A three-helix minibinder against a PIN domain

The target was a PIN domain from Pseudomonadota: MKVAIDTNILVRLFVIDDEKQHRQSLEILDQAENIIIPTTVFCETIWVLRRLYQQSNHDIYYKLSYFLTHPKLIYAQAEVEAGFAFMQEGGDFADGVNEYAGSQLGAESFATFDQKAIKLFKKLGKNIYSHS

The starting binder had 76 residues: MKKSKKKFREQLKNIAKSFFKELKELFKDTGKSEFELVSLVLTGDYKDNPKFKKLYKRKSKEFDKAYEEYKKEKKK

Folding the sequences together gives this model.
Amino acid sequence: MKVAIDTNILVRLFVIDDEKQHRQSLEILDQAENIIIPTTVFCETIWVLRRLYQQSNHDIYYKLSYFLTHPKLIYAQAEVEAGFAFMQEGGDFADGVNEYAGSQLGAESFATFDQKAIKLFKKLGKNIYSHS
Amino acid sequence: MKKSKKKFREQLKNIAKSFFKELKELFKDTGKSEFELVSLVLTGDYKDNPKFKKLYKRKSKEFDKAYEEYKKEKKK
């Protein structure tokens, strides 16, 4: 069966704070023919791992980089790579995803109130919306 | 796709294959499933297994080396 998973399924692979859900997640993934991970699930999982479990950007990127080589996984590679690239510059994964996904839909600029994100995107040569 | 990005992806695939192969050997007598072994990498919990701790540390260094090489080539 080709199975799409939510954030709680994916988080249980990274943290074992609920033994029953951990086992159930492993069973779902082991039995699946393909495992589809929506980009929003990556955004939420990384946020949870950073904020609730205090994992570093380096450890999250390292662990996910290995995980994502698995042949069963299907995900939006370009969006996820954009998130990782921005995260490695010190930004939030979700901002990198959103800027990229918006550009692919035809956006000419990216609007945000996050001053750290604005600084990083300008350094990367991205066009940030100017409110004048 | 840029040549350096393709090279980095191939290096990651090779590191991951060898990591998973060594994990299977290390835990061969435990009956652990494929995603149980994957979860060992993702949790990073190796306190009770010095061989796993050493393996994880070595693979992390291999990753860091490949990533630093990719970053240097990307800037060129």

The site was mostly helical. Binder helix 2 lay against target L13, F14, L26, L29 and F67, while helices 1 and 3 met the target tyrosines Y61, Y62 and Y66. Target D30, K63 and E81 supplied charged groups. All structures and binding effects described here were computed, not measured. Each candidate carried mutations in the template, the best binder found up to that point.

Candidate 1. F35L/E36I changed helix 2, where F35 had packed against target L29, D30, I35, H70 and K72, and E36 against target L26. The pair was predicted to destabilize the complex and was dropped. L35 reached only target L26 and D30, I36 found no steady partner, and binder S33 and E34 lost their hydrogen bonds. Leucine probably filled less of the aromatic ring's space, although neither mutation was tested alone.

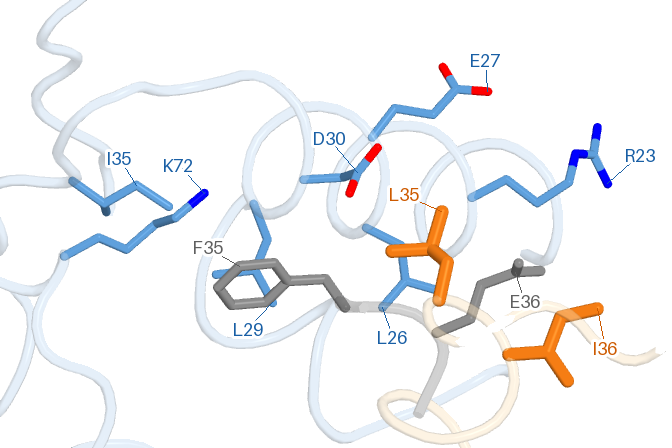
F35L/E36I near target L26, L29, D30, I35 and K72, with old side chains gray, new ones orange and target residues blue. The close-ups each come from a single predicted structure, whose polar contacts are dashed; only those that persist from model to model count as bonds in the text.

Candidate 2. S39H replaced a serine that hydrogen-bonded to the backbone of target L13. By the model, this candidate was less likely to bind, and the template stood. H39 packed on target L13 and H22 and bonded to the backbone of V15. The ring may have been too bulky despite these contacts.

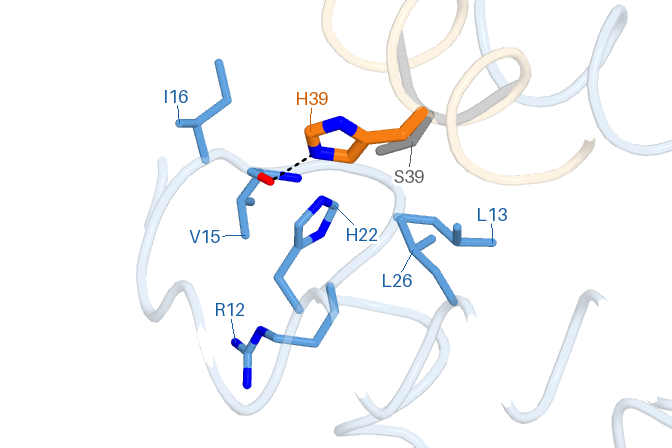
S39H beside target L13, V15 and H22.

Candidate 3. F35L/E36F/S39I altered the ring by target L29, the glutamate on target L26 and the serine bonded to target L13. The combination was predicted to destabilize the complex greatly and was discarded. No reliable pose emerged, so the effect could not be traced to particular contacts.

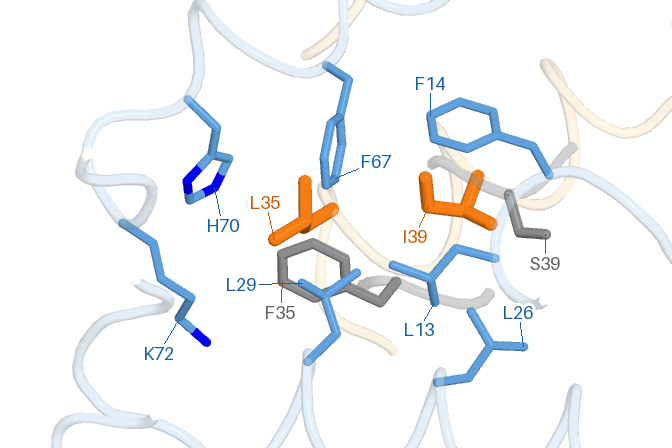
F35L and S39I with target L13, L26, L29 and F67.

Candidate 4. Y67F removed the hydroxyl from a helix 3 ring that rested on target Y61 and Q88. This mutation was predicted to stabilize the complex, and the candidate became the template. The phenylalanine kept the same partners, so the contacts did not explain the gain. Possibly the hydroxyl had been giving up water without finding a hydrogen bond in return.

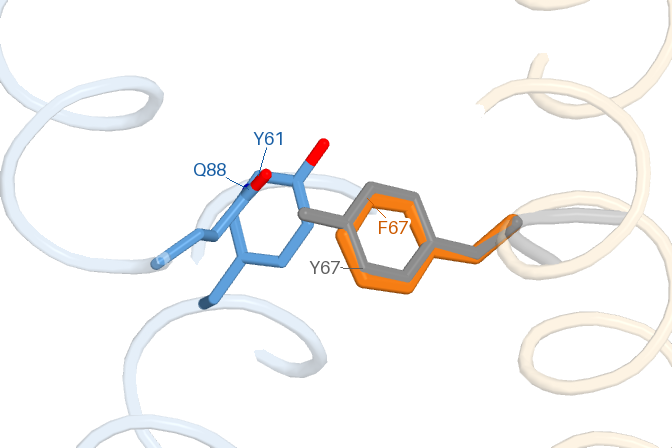
Y67F beside target Y61 and Q88.

Candidate 5. S39H was made in the new template, where the serine only grazed target L13, H22 and L26. The model rated it much less likely to bind, and serine stayed. H39 bonded to the backbone of target L13 and packed on I16 and H22, while binder T43 lost its contact with target I16. The larger side chain may have crowded its neighbor.

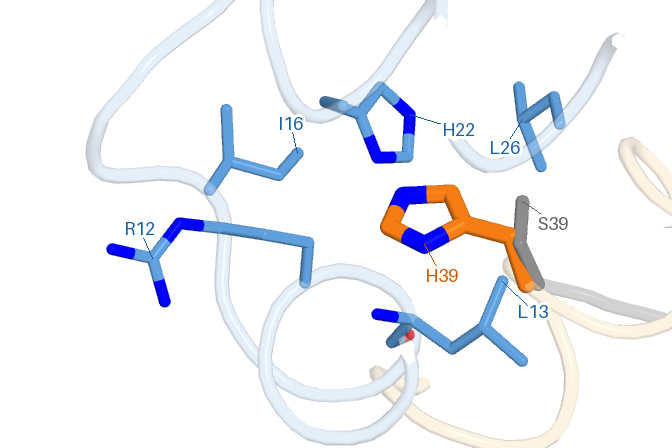
S39H among target L13, I16 and H22.

Candidate 6. S39Y/L42V/K59T changed the same serine, a lysine that brushed target Y62, and L42, which packed on target L13, F14, K63 and F67. A large destabilization was predicted, and none of the three was kept. The pose was too uncertain to interpret. Bulk at position 39 was a plausible cause, but was not isolated.

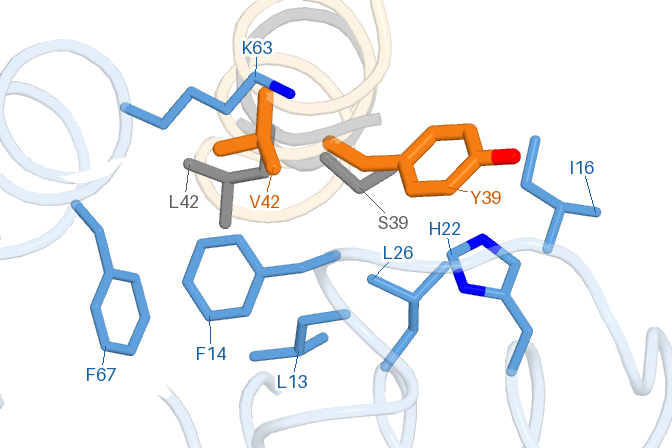
L42V and S39Y with target L13, F14, H22 and F67.

Candidate 7. In R9K/A16H/G44E, the old arginine had formed a salt bridge with target E81, the alanine had touched target Y66 and T69, and the loop glycine had no steady partner. This candidate was more likely to bind, by the model, and became the template. K9 kept the bridge. H16 packed on target Y62, S65, Y66 and T69, and hydrogen-bonded to S65 and the Y66 backbone. E44 paired with target K63, though close to the like-charged D59. Both the histidine and the new ion pair could have contributed.

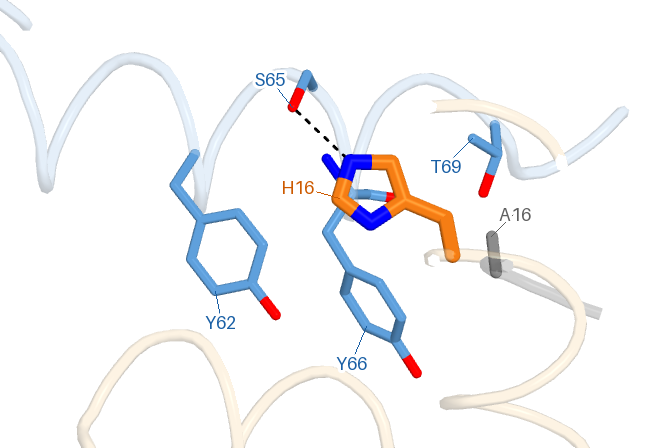
A16H against target Y62, S65, Y66 and T69.

Candidate 8. L42Y/S60V enlarged the leucine on target L13, F14, K63 and F67, and a serine at the edge of target Y62. Together they were predicted to destabilize the complex severely, leaving the template unchanged. Y42 kept the leucine's partners and V60 packed on target Y62, but binder H16 lost its contact with Y62 and its bond to target S65. The extra volume may have shifted the binder on the site.

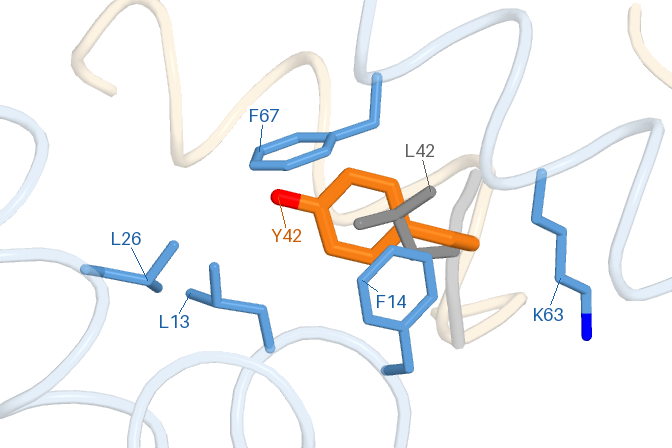
L42Y with target L13, F14, K63 and F67.

Candidate 9. L23M/K59L changed two residues that made only glancing contact with target Y66 and Y62, respectively. Binding became less likely, by the model, and both were dropped. Neither new side chain engaged the target more closely. Hydrogen bonds and packing shifted elsewhere, but offered no clear explanation.

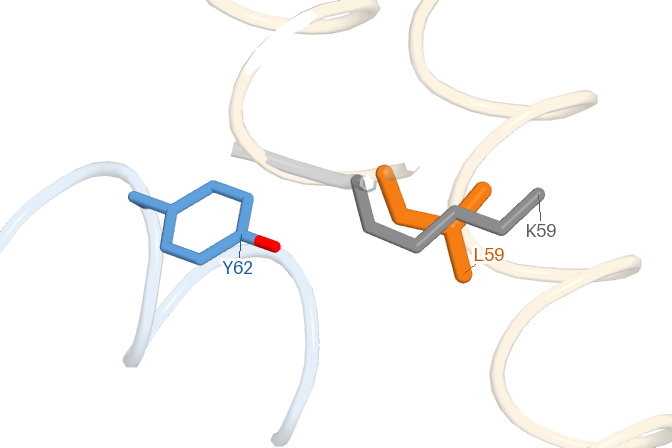
K59L near target Y62.

Candidate 10. S39K/D45V replaced the serine, now bonded to target H22 and packed on L26, and a loop aspartate that skimmed target I16. The pair was predicted to be strongly destabilizing and was rejected. K39 bonded to target H22 and the backbones of R12 and V15, and V45 packed on target I16. However, binder F8 lost target Y61, and H16 lost target Y62 and its S65 bond. Local gains apparently came at the expense of helix 1.

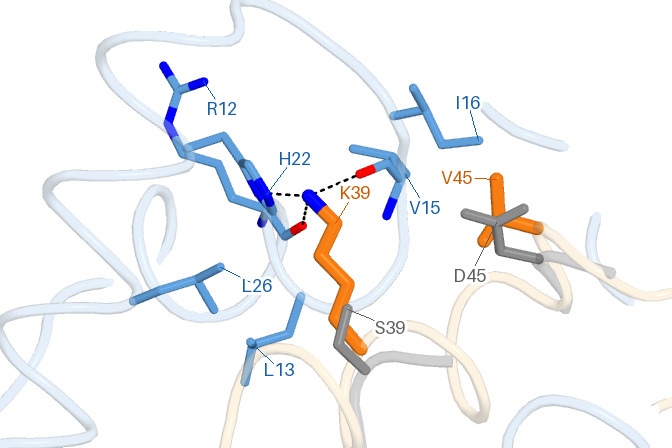
S39K/D45V near target R12, V15, I16 and H22.

Candidate 11. K9R/H16G/V38F changed the lysine paired with target E81, the histidine bonded to target S65 and Y66, and a valine on target Y66 and F67. By the model, the result was far less likely to bind, so the template remained. R9 kept the bridge and F38 also reached target H70, but G16 hardly met the target. Losing the imidazole, and placing flexible glycine in a helix, probably contributed.

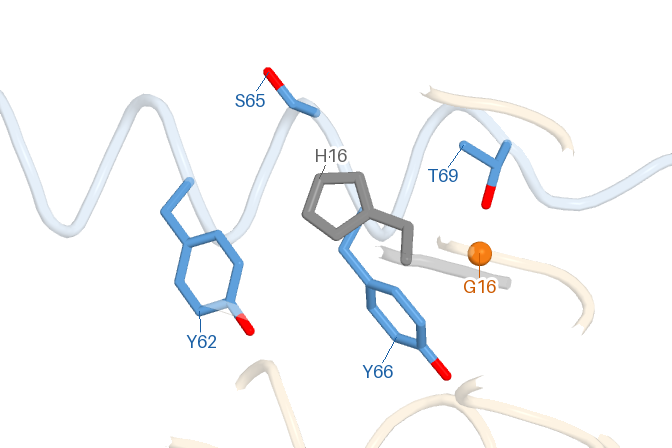
H16G opposite target Y62, S65, Y66 and T69.

Candidate 12. L12E/L42V replaced one leucine that grazed target Y61 and S65 and another that packed on target L13, F14, K63 and F67. The model predicted a more stable complex, and both mutations entered the template. E12 packed on target Y61 and hydrogen-bonded to it, and binder K9 also bonded to Y61. V42 kept target L13, F14 and K63, but lost F67 and a backbone bond to K63. The polar contacts at Y61 may have supplied the gain. Valine was at least tolerated here, which made it a less likely sole cause in candidate 6.

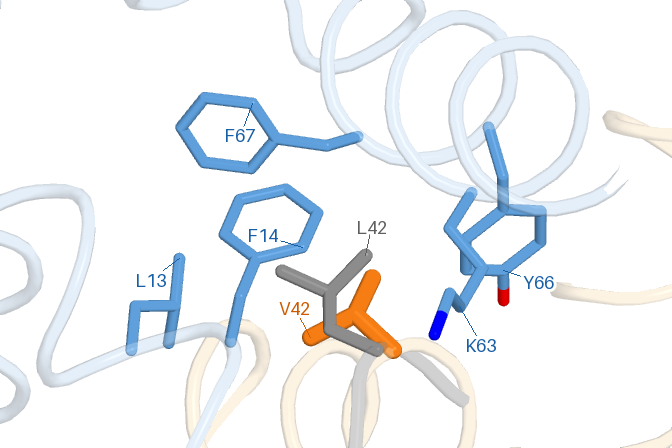
L42V with target L13, F14, K63 and F67.

Candidate 13. H16T/V41Q/K74H altered the histidine spanning target Y62 to T69, a valine on target Y66 and a lysine paired with target E89. This set was predicted to destabilize the complex greatly and was discarded. There was no dependable pose. Each mutation could have weakened a different interaction, and their shares remained unknown.

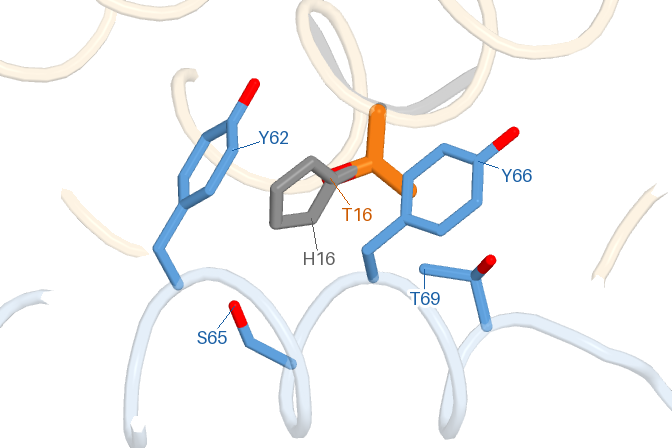
H16T, laid onto the template's pose, with target Y62, S65, Y66 and T69.

Candidate 14. V38I lengthened the valine lying on target Y66 and F67. Predicted stability was essentially unchanged, and valine was retained. I38 kept both partners and reached target H70, suggesting room for another carbon but little reward for it.

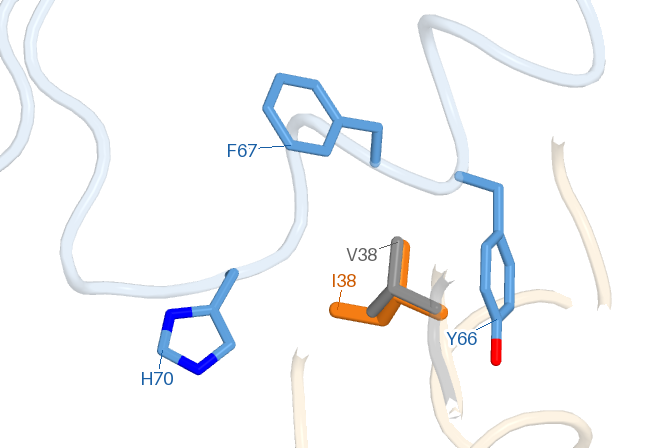
V38I against target Y66, F67 and H70.

Candidate 15. F35T/E36R replaced the ring packed on target L29, D30, I35, F67 and H70, and a glutamate that now only brushed target L26. The candidate was less likely to bind, by the model, and was set aside. T35 hydrogen-bonded to target D30 and kept L29 but lost the other partners, while R36 stayed marginal. Binder S33 and E34 again lost their hydrogen bonds. A small polar group seemed a poor substitute for broad aromatic packing.

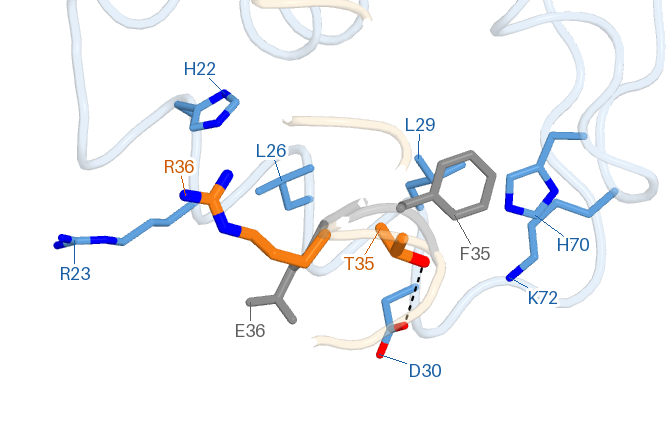
F35T/E36R near target L26, L29, D30 and H70.

Candidate 16. E44D/F63M shortened the glutamate paired with target K63 and replaced a helix 3 ring lying on target Y61 and Y62. The complex was predicted to be much less stable, and the template was kept. D44 preserved the salt bridge, whereas M63 held only target Y62. Binder F8 also lost target Y61, and K5 its bridge to target E81. The missing ring was the more likely cause, though it was not tested separately.

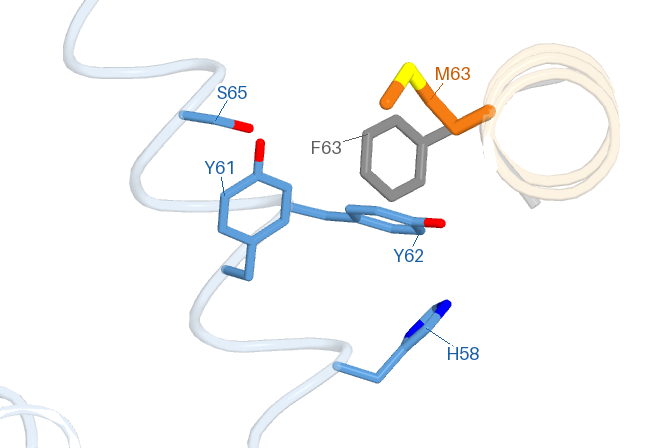
F63M beside target Y61 and Y62.

Candidate 17. K59R exchanged the basic residue at the fringe of target Y62. By the model, binding was about as likely as before, and lysine stayed. Arginine remained just as peripheral, consistent with a conservative change outside the main contact area.

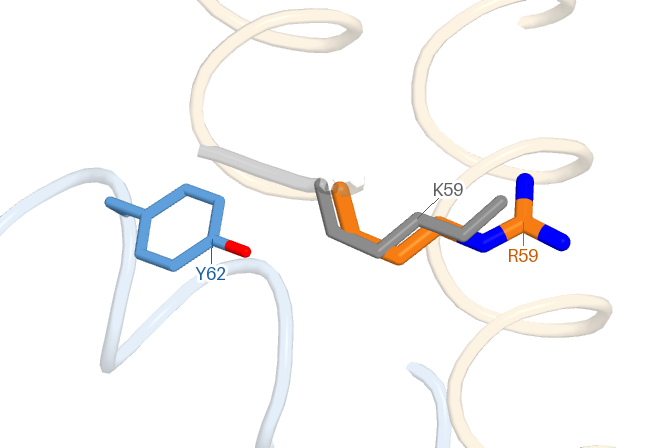
K59R near target Y62.

The best design was candidate 12, which carried R9K/L12E/A16H/L42V/G44E/Y67F. Its modelled interface was confident, and it was predicted to be far more likely to bind than the starting binder.

Its sequence was: MKKSKKKFKEQEKNIHKSFFKELKELFKDTGKSEFELVSLVVTEDYKDNPKFKKLYKRKSKEFDKAFEEYKKEKKK

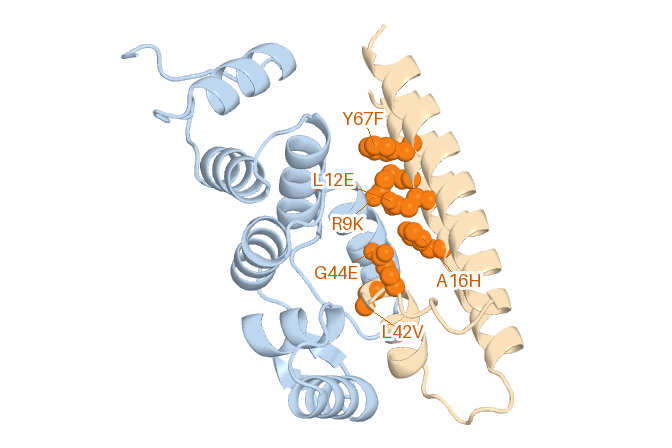
The final complex, with the target pale blue, the binder pale orange and the side chains that differ from the start as orange spheres.

The predictions favored nonpolar packing across the site. Binder F35 covered target L29, I35 and H70, and a compact aliphatic residue at 42 met target L13 and F14. Binder F19, F20, V41 and valine or isoleucine at 38 lay on target Y66. Binder F63 covered target Y61 and Y62, and phenylalanine was preferred to tyrosine at binder position 67.

The favored polar groups had defined partners: binder H16 with target S65 and Y66, E12 with target Y61, K5 and K9 with target E81, E44 with target K63, and K74 with target E89. Most were changed only in combination, so their individual worth remained uncertain.

The predictions argued most consistently against enlarging binder S39, even when that added contacts. They also disfavored candidates that removed the rings at binder positions 16, 35 or 63, or placed tyrosine at 42.